Scientist: The target is an OmpA-like domain-containing protein from Burkholderiales, possibly just one domain of it: MHAQTHTLLTREQQLHASGECDDDGRPLARQVFFEPDNWLVPESYDDLLAAHAAWLADRPEQRVLVSGHSYGTGSHRFFWLMGDRRAMAVRSALIKAGAGCKQVLIQSRGAARPLIELAGEEVAQYRRRVTLDYLDARIETTPPVPPEGSAAWWRSVFGSGGKARLPADRPATQAG

The starting design is a 74-residue minibinder: VAPDYFDAIERNEREARRRGPMSLDELENHVEFMREAIEIFEEEIDLSDPENRRELRRVRRRLRRLRRELRRRR

Predicted structure:
């Protein structure tokens, strides 16, 4: 493992474990890591997501972009789809914990932005993640358009993929 | 041989249901996810292979069951 990649992931893991927050009480940990071929949020992230949700609930004008990432050697379209599903799972957890449904936007990046690009070395297990990026509430922007031909672009051509979006509104019924 | 996407999806669904009942919104999301995965499989996999055709029939049957479940809950 490249030392730079290990250091960055160790810091994110430390921020998660500590529950450290910024000056506004918002958690500093901003990534959720997933097992291979898995879109279920690991239960170890429940407290982190509850803290983000509580911060959002107090600030209805604030919004967060939840971006899904994945890794695989097969279909780009499927890995884009997996990223989307992971983002949806984290969004559902945030809303269940009290975030407003309109505060949480989702997108999939598939394998288009691997963590290793930032660290200079590829480590597949760290590509399977969701990232939380808080948006400036005073700026309403069109979601980034993915590069033509990318996995995210193929998704956007086929519908809601490739851009930040709100999924369908809150369910009309309660879980049984 | 086709990737084993659907076995993983089904394992994840089983675990999600063990954690608690799926909400209507979660079921809607899962139905749409399954539909999209089937569409990709149909477009990318060699359907002259009978194992792939059997898998496609199997997952289409699963999707129909999920859609019936969703209709019952609406």

How does it sit on the target?

Colleague: Every structure and outcome here is a computed prediction, not a measurement. In binder helix 1, Y5 and I9 rest against target F78, while N12, E15 and R19 meet the target loop around W39 and L40. In helix 2, N29, F33 and I40 lie along the target helix spanning R77 to M88. Binder E36 and E43 form salt bridges with target R155 and R77, respectively.

Scientist: With that as our reference, what does the binder substitution N12H do?

Colleague: The modelled interface deteriorates sharply. Asparagine hydrogen-bonds to the backbone of target D37 and W39. Histidine bonds only to W39, and the binder shifts, perhaps because the ring is too bulky for this spot.

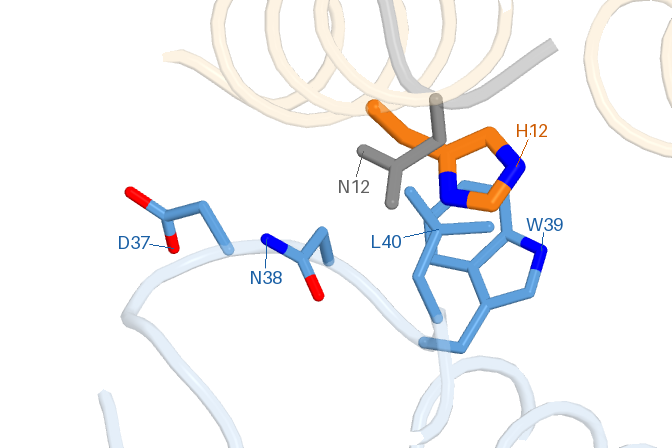
N12H beside target D37, N38, W39 and L40, with the old side chain gray, the new one orange and target residues blue. The close-ups each come from a single predicted structure, whose polar contacts are dashed; the text counts only contacts that most of the models share.

Scientist: What about I40V, in helix 2?

Colleague: The modelled interface is essentially unchanged. The shorter valine still touches target R77 but loses target L81, suggesting that this contact is dispensable. The reference keeps isoleucine.

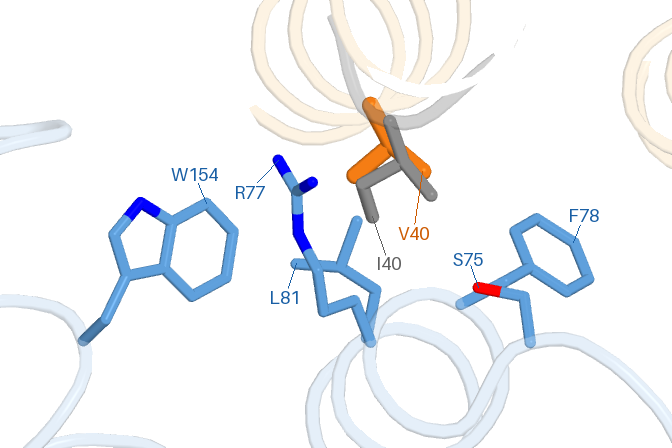
I40V with target R77, F78 and L81.

Scientist: And A8R, in helix 1?

Colleague: It leaves the modelled interface about level, so A8 stays. Alanine only grazes target D37, whereas arginine forms a salt bridge with it as the binder moves. The cost of taking those charges out of water may offset the attraction.

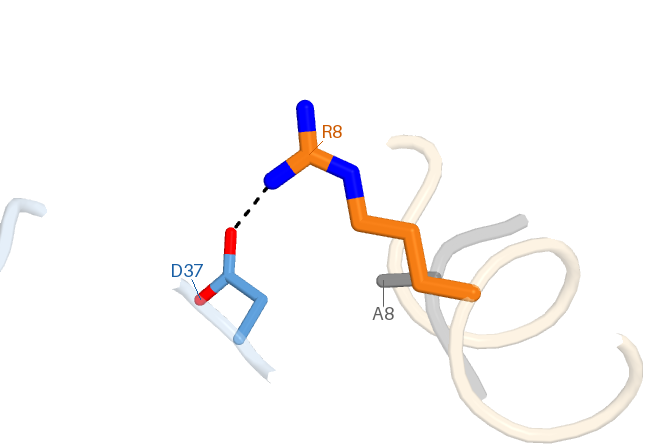
A8R beside target D37.

Scientist: How does the E44H mutant fare?

Colleague: Its modelled interface deteriorates. The helix 2 glutamate hydrogen-bonds to target S75, while histidine finds no lasting partner and the pose changes. Losing that bond is the likely cause.

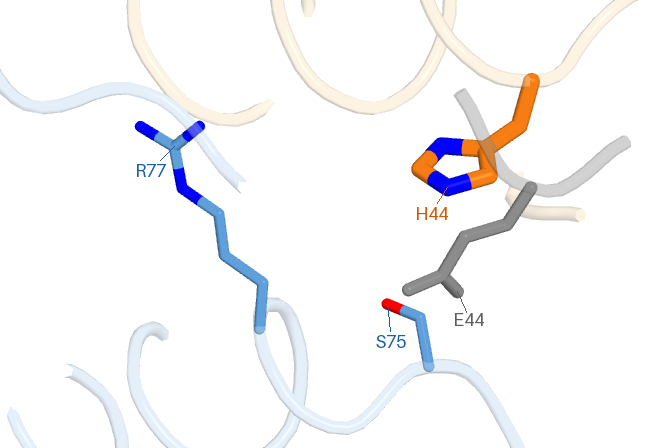
E44H with target S75 and R77.

Scientist: What happens with E32R, a charge reversal in helix 2?

Colleague: The modelled interface improves, and this mutant becomes the reference. The contacts don't explain why: glutamate has no stable target contact, and arginine lands near target R165, a like charge that would ordinarily repel it.

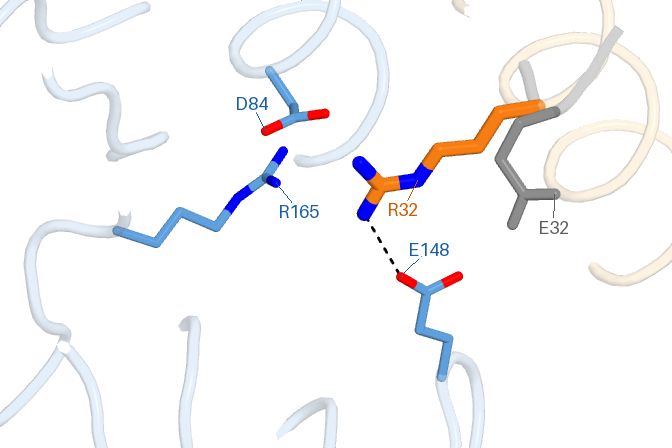
E32R with target D84, E148 and R165.

Scientist: And I40L together with E44D?

Colleague: With that pair, the modelled interface deteriorates. Leucine keeps isoleucine's contacts with target R77 and L81 and adds target F78, but the shorter aspartate loses the hydrogen bond to target S75. That echoes E44H, although neither substitution is isolated here.

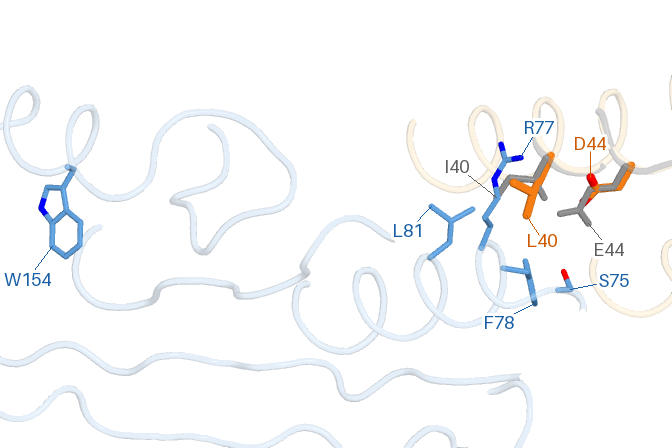
I40L and E44D with target S75, R77, F78 and L81.

Scientist: What about N12V with R35I?

Colleague: The modelled interface improves, so both join E32R in the reference. Valine gives up asparagine's backbone hydrogen bonds and nestles against target N38, W39 and L40. Position 35, in helix 2, has no consistent target contact before or after. The binder resettles, bringing its D25 against target S92 and its E26 against target W39 and L40. A compact nonpolar side chain plausibly suits that loop, but the gain belongs to the pair.

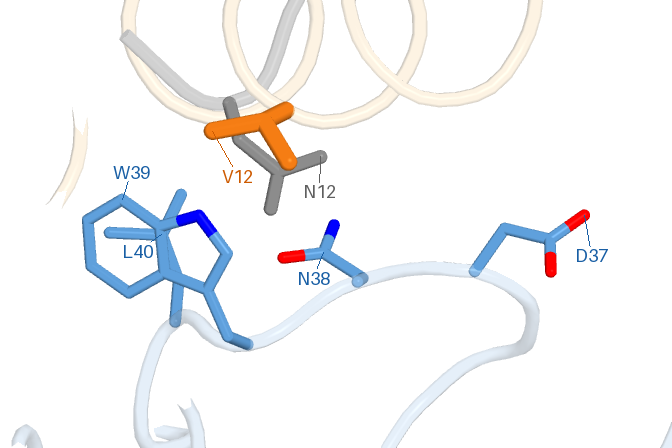
N12V with target D37, N38, W39 and L40.

Scientist: What does N29I do in helix 2?

Colleague: It makes the modelled interface deteriorate severely. Asparagine touches target W39 and M88 and hydrogen-bonds to both the backbone and side chain of target R85. Isoleucine packs in the same area but cannot make those bonds, which probably explains the loss. Binder Y5 also loses its bond to target S75.

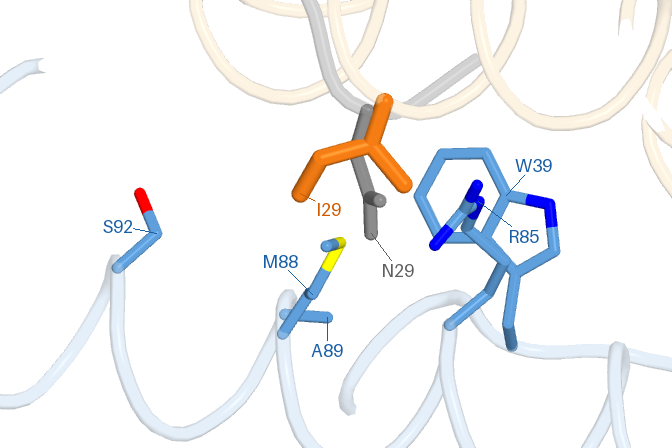
N29I with target W39, R85, M88 and A89.

Scientist: And if H30D accompanies N29I?

Colleague: Against the reference, the modelled interface again deteriorates greatly. Binder position 30 trades packing against target W39 for a salt bridge with target R85, and the pose moves. Isoleucine touches target R85 and M88 but still lacks asparagine's hydrogen bonds, and the new charge pair apparently cannot compensate.

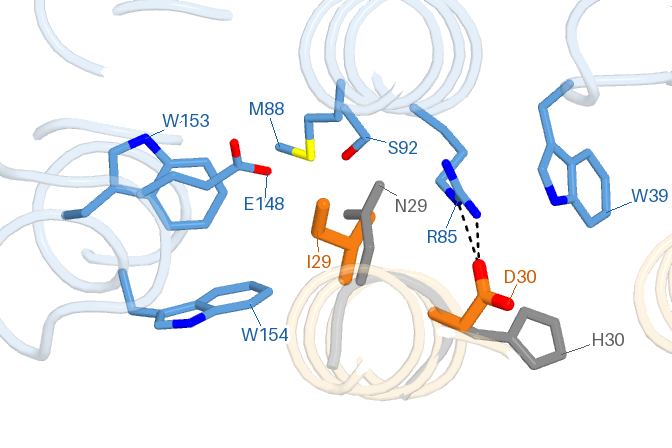
N29I and H30D with target W39, R85 and M88, the old binder overlaid on the new pose.

Scientist: How about F33L with E36L, further along that helix?

Colleague: The modelled interface deteriorates markedly. Phenylalanine sits among target W39, F78, L81, M82 and R85, and the smaller leucine loses F78 and M82. Binder L36 gains nonpolar contacts with target W153 and V157 but forfeits the salt bridge to target R155. Either loss could matter, as could the accompanying shift in pose.

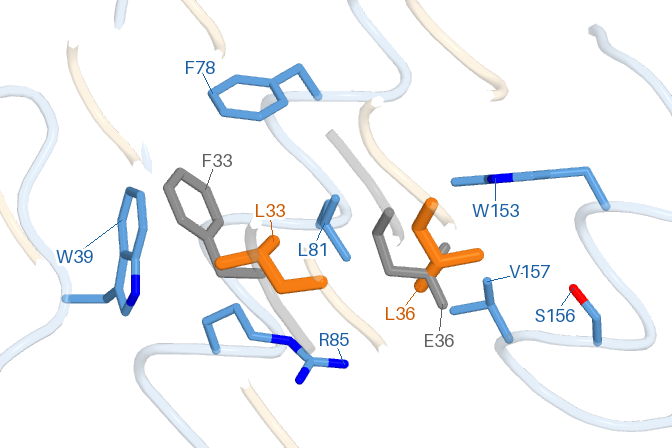
F33L and E36L with target W39, F78, L81, R85, W153 and V157.

Scientist: What comes of E36K with I40W?

Colleague: The modelled interface deteriorates drastically. The binder cannot be placed reliably, so there are no new contacts to interpret. Lysine might repel target R155, the glutamate's former partner, and tryptophan might crowd isoleucine's place against target R77 and L81.

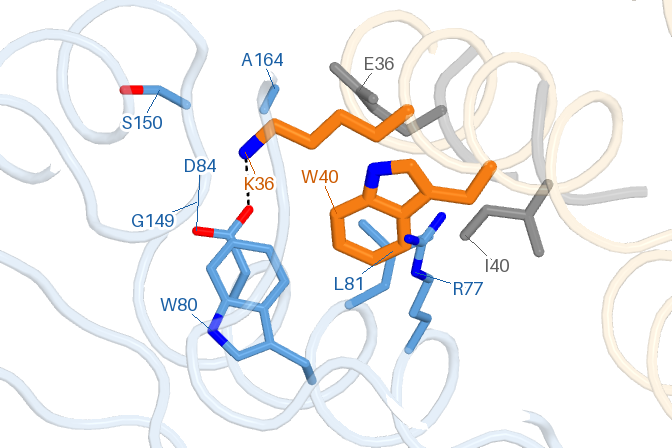
E36K and I40W with target R77, W80, L81 and D84.

Scientist: Back in helix 1, what about E15M?

Colleague: Here too the modelled interface deteriorates heavily, with no dependable pose. Glutamate lies against target L40, a contact methionine should be able to make, so the contacts leave this unexplained.

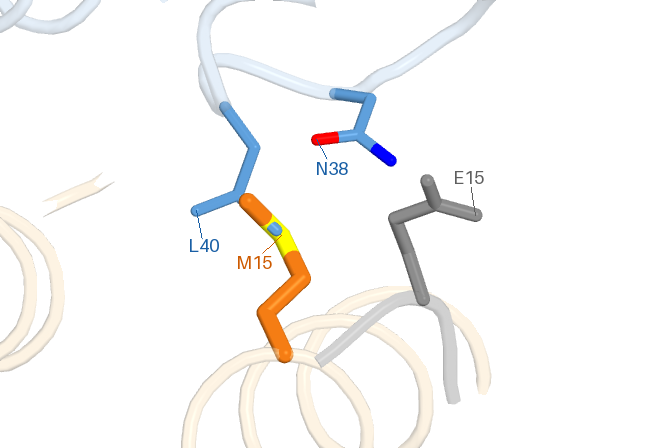
E15M with target N38 and L40, the mutant overlaid on the earlier design's pose.

Scientist: And A8V combined with E39D?

Colleague: The result is a large deterioration of the modelled interface. In this reference, alanine touches target D37 and F78, while valine keeps only D37. Binder position 39, in helix 2, has no regular partner either way. The binder shifts, and its E26 and N29 lose target W39. Extra bulk at position 8 is a doubtful explanation, since an earlier reference tolerates arginine there.

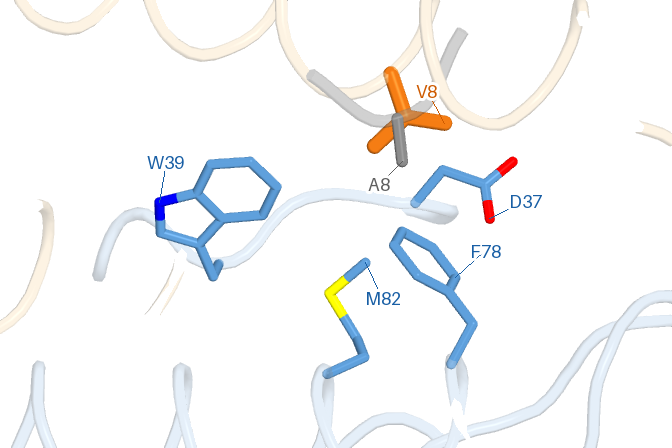
A8V with target D37, W39, F78 and M82.

Scientist: What does R11H do?

Colleague: The modelled interface holds about steady, and R11 stays. This helix 1 arginine only brushes target P36, D37 and N38, while histidine settles against D37. The position seems peripheral.

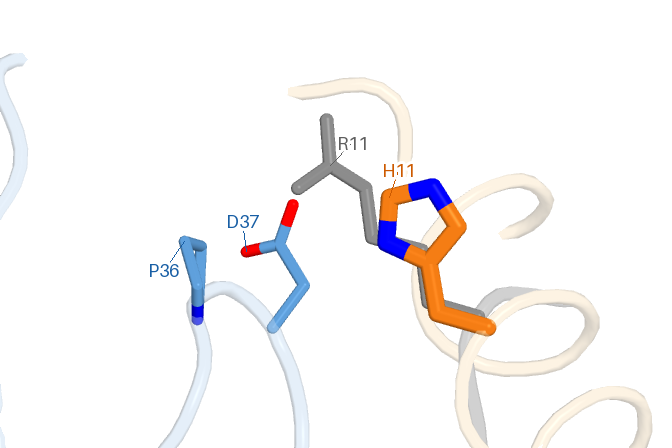
R11H beside target P36 and D37.

Scientist: How does the H30Q mutant compare?

Colleague: Its modelled interface deteriorates steeply. Glutamine preserves histidine's packing against target W39 and even adds a hydrogen bond to it, although binder E26 loses target L40. The tryptophan may favor a neighboring ring, but the contacts hardly account for so large a change.

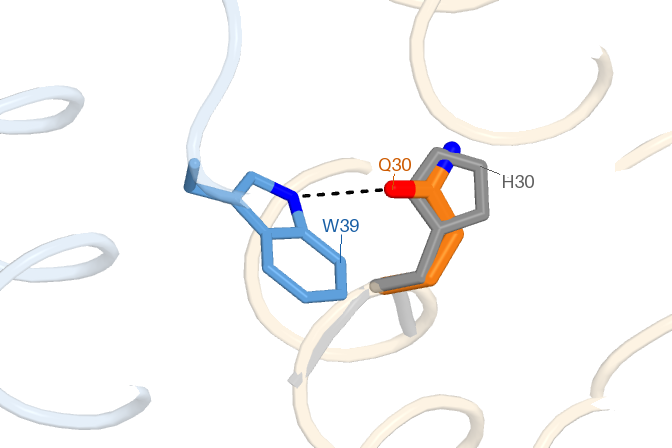
H30Q beside target W39.

Scientist: And E36S?

Colleague: The modelled interface deteriorates. Serine still touches target L81 but cannot form glutamate's salt bridge with target R155. The binder also moves, losing packing at its D25 and E26. Together with the leucine and lysine mutants, this suggests that the negative charge matters.

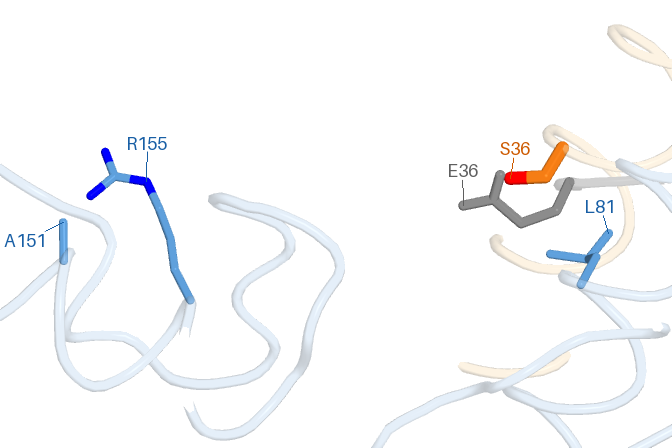
E36S with target L81, A151 and R155.

Scientist: Which design comes out best overall?

Colleague: The one carrying E32R, N12V and R35I. Its modelled interface improves greatly over the start and is predicted with confidence. Its sequence is: VAPDYFDAIERVEREARRRGPMSLDELENHVRFMIEAIEIFEEEIDLSDPENRRELRRVRRRLRRLRRELRRRR

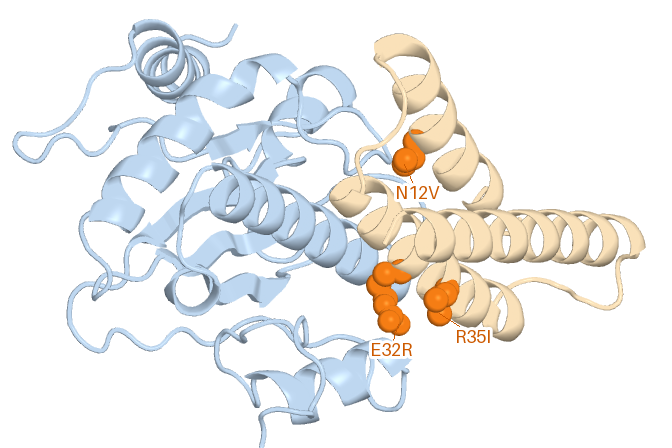
The whole final complex, with the target pale blue, the binder pale orange and side chains that differ from the start as orange spheres.

Scientist: So what does this target want from a binder?

Colleague: The predictions favor close packing around target W39, L40, F78 and L81, supported by specific polar contacts. In binder helix 2, that means aromatic F33 at the center, H30 against target W39 and N29 hydrogen-bonding to target R85. They also favor long acidic side chains, with E36 reaching target R155 and E44 reaching target S75. In helix 1, they favor keeping E15 and a compact residue at position 12, with valine supported only alongside I35. Arginine is preferred to glutamate at binder position 32, for unclear reasons.

Binder positions 8, 11 and 40 tolerate some single substitutions, though an added salt bridge or hydrogen bond does not ensure better predicted binding. The predictions argue against histidine at 12, methionine at 15, isoleucine at 29 and glutamine at 30, and against giving up the glutamates at 36 and 44. Shrinking F33 also looks risky, though that evidence comes only from a double mutant.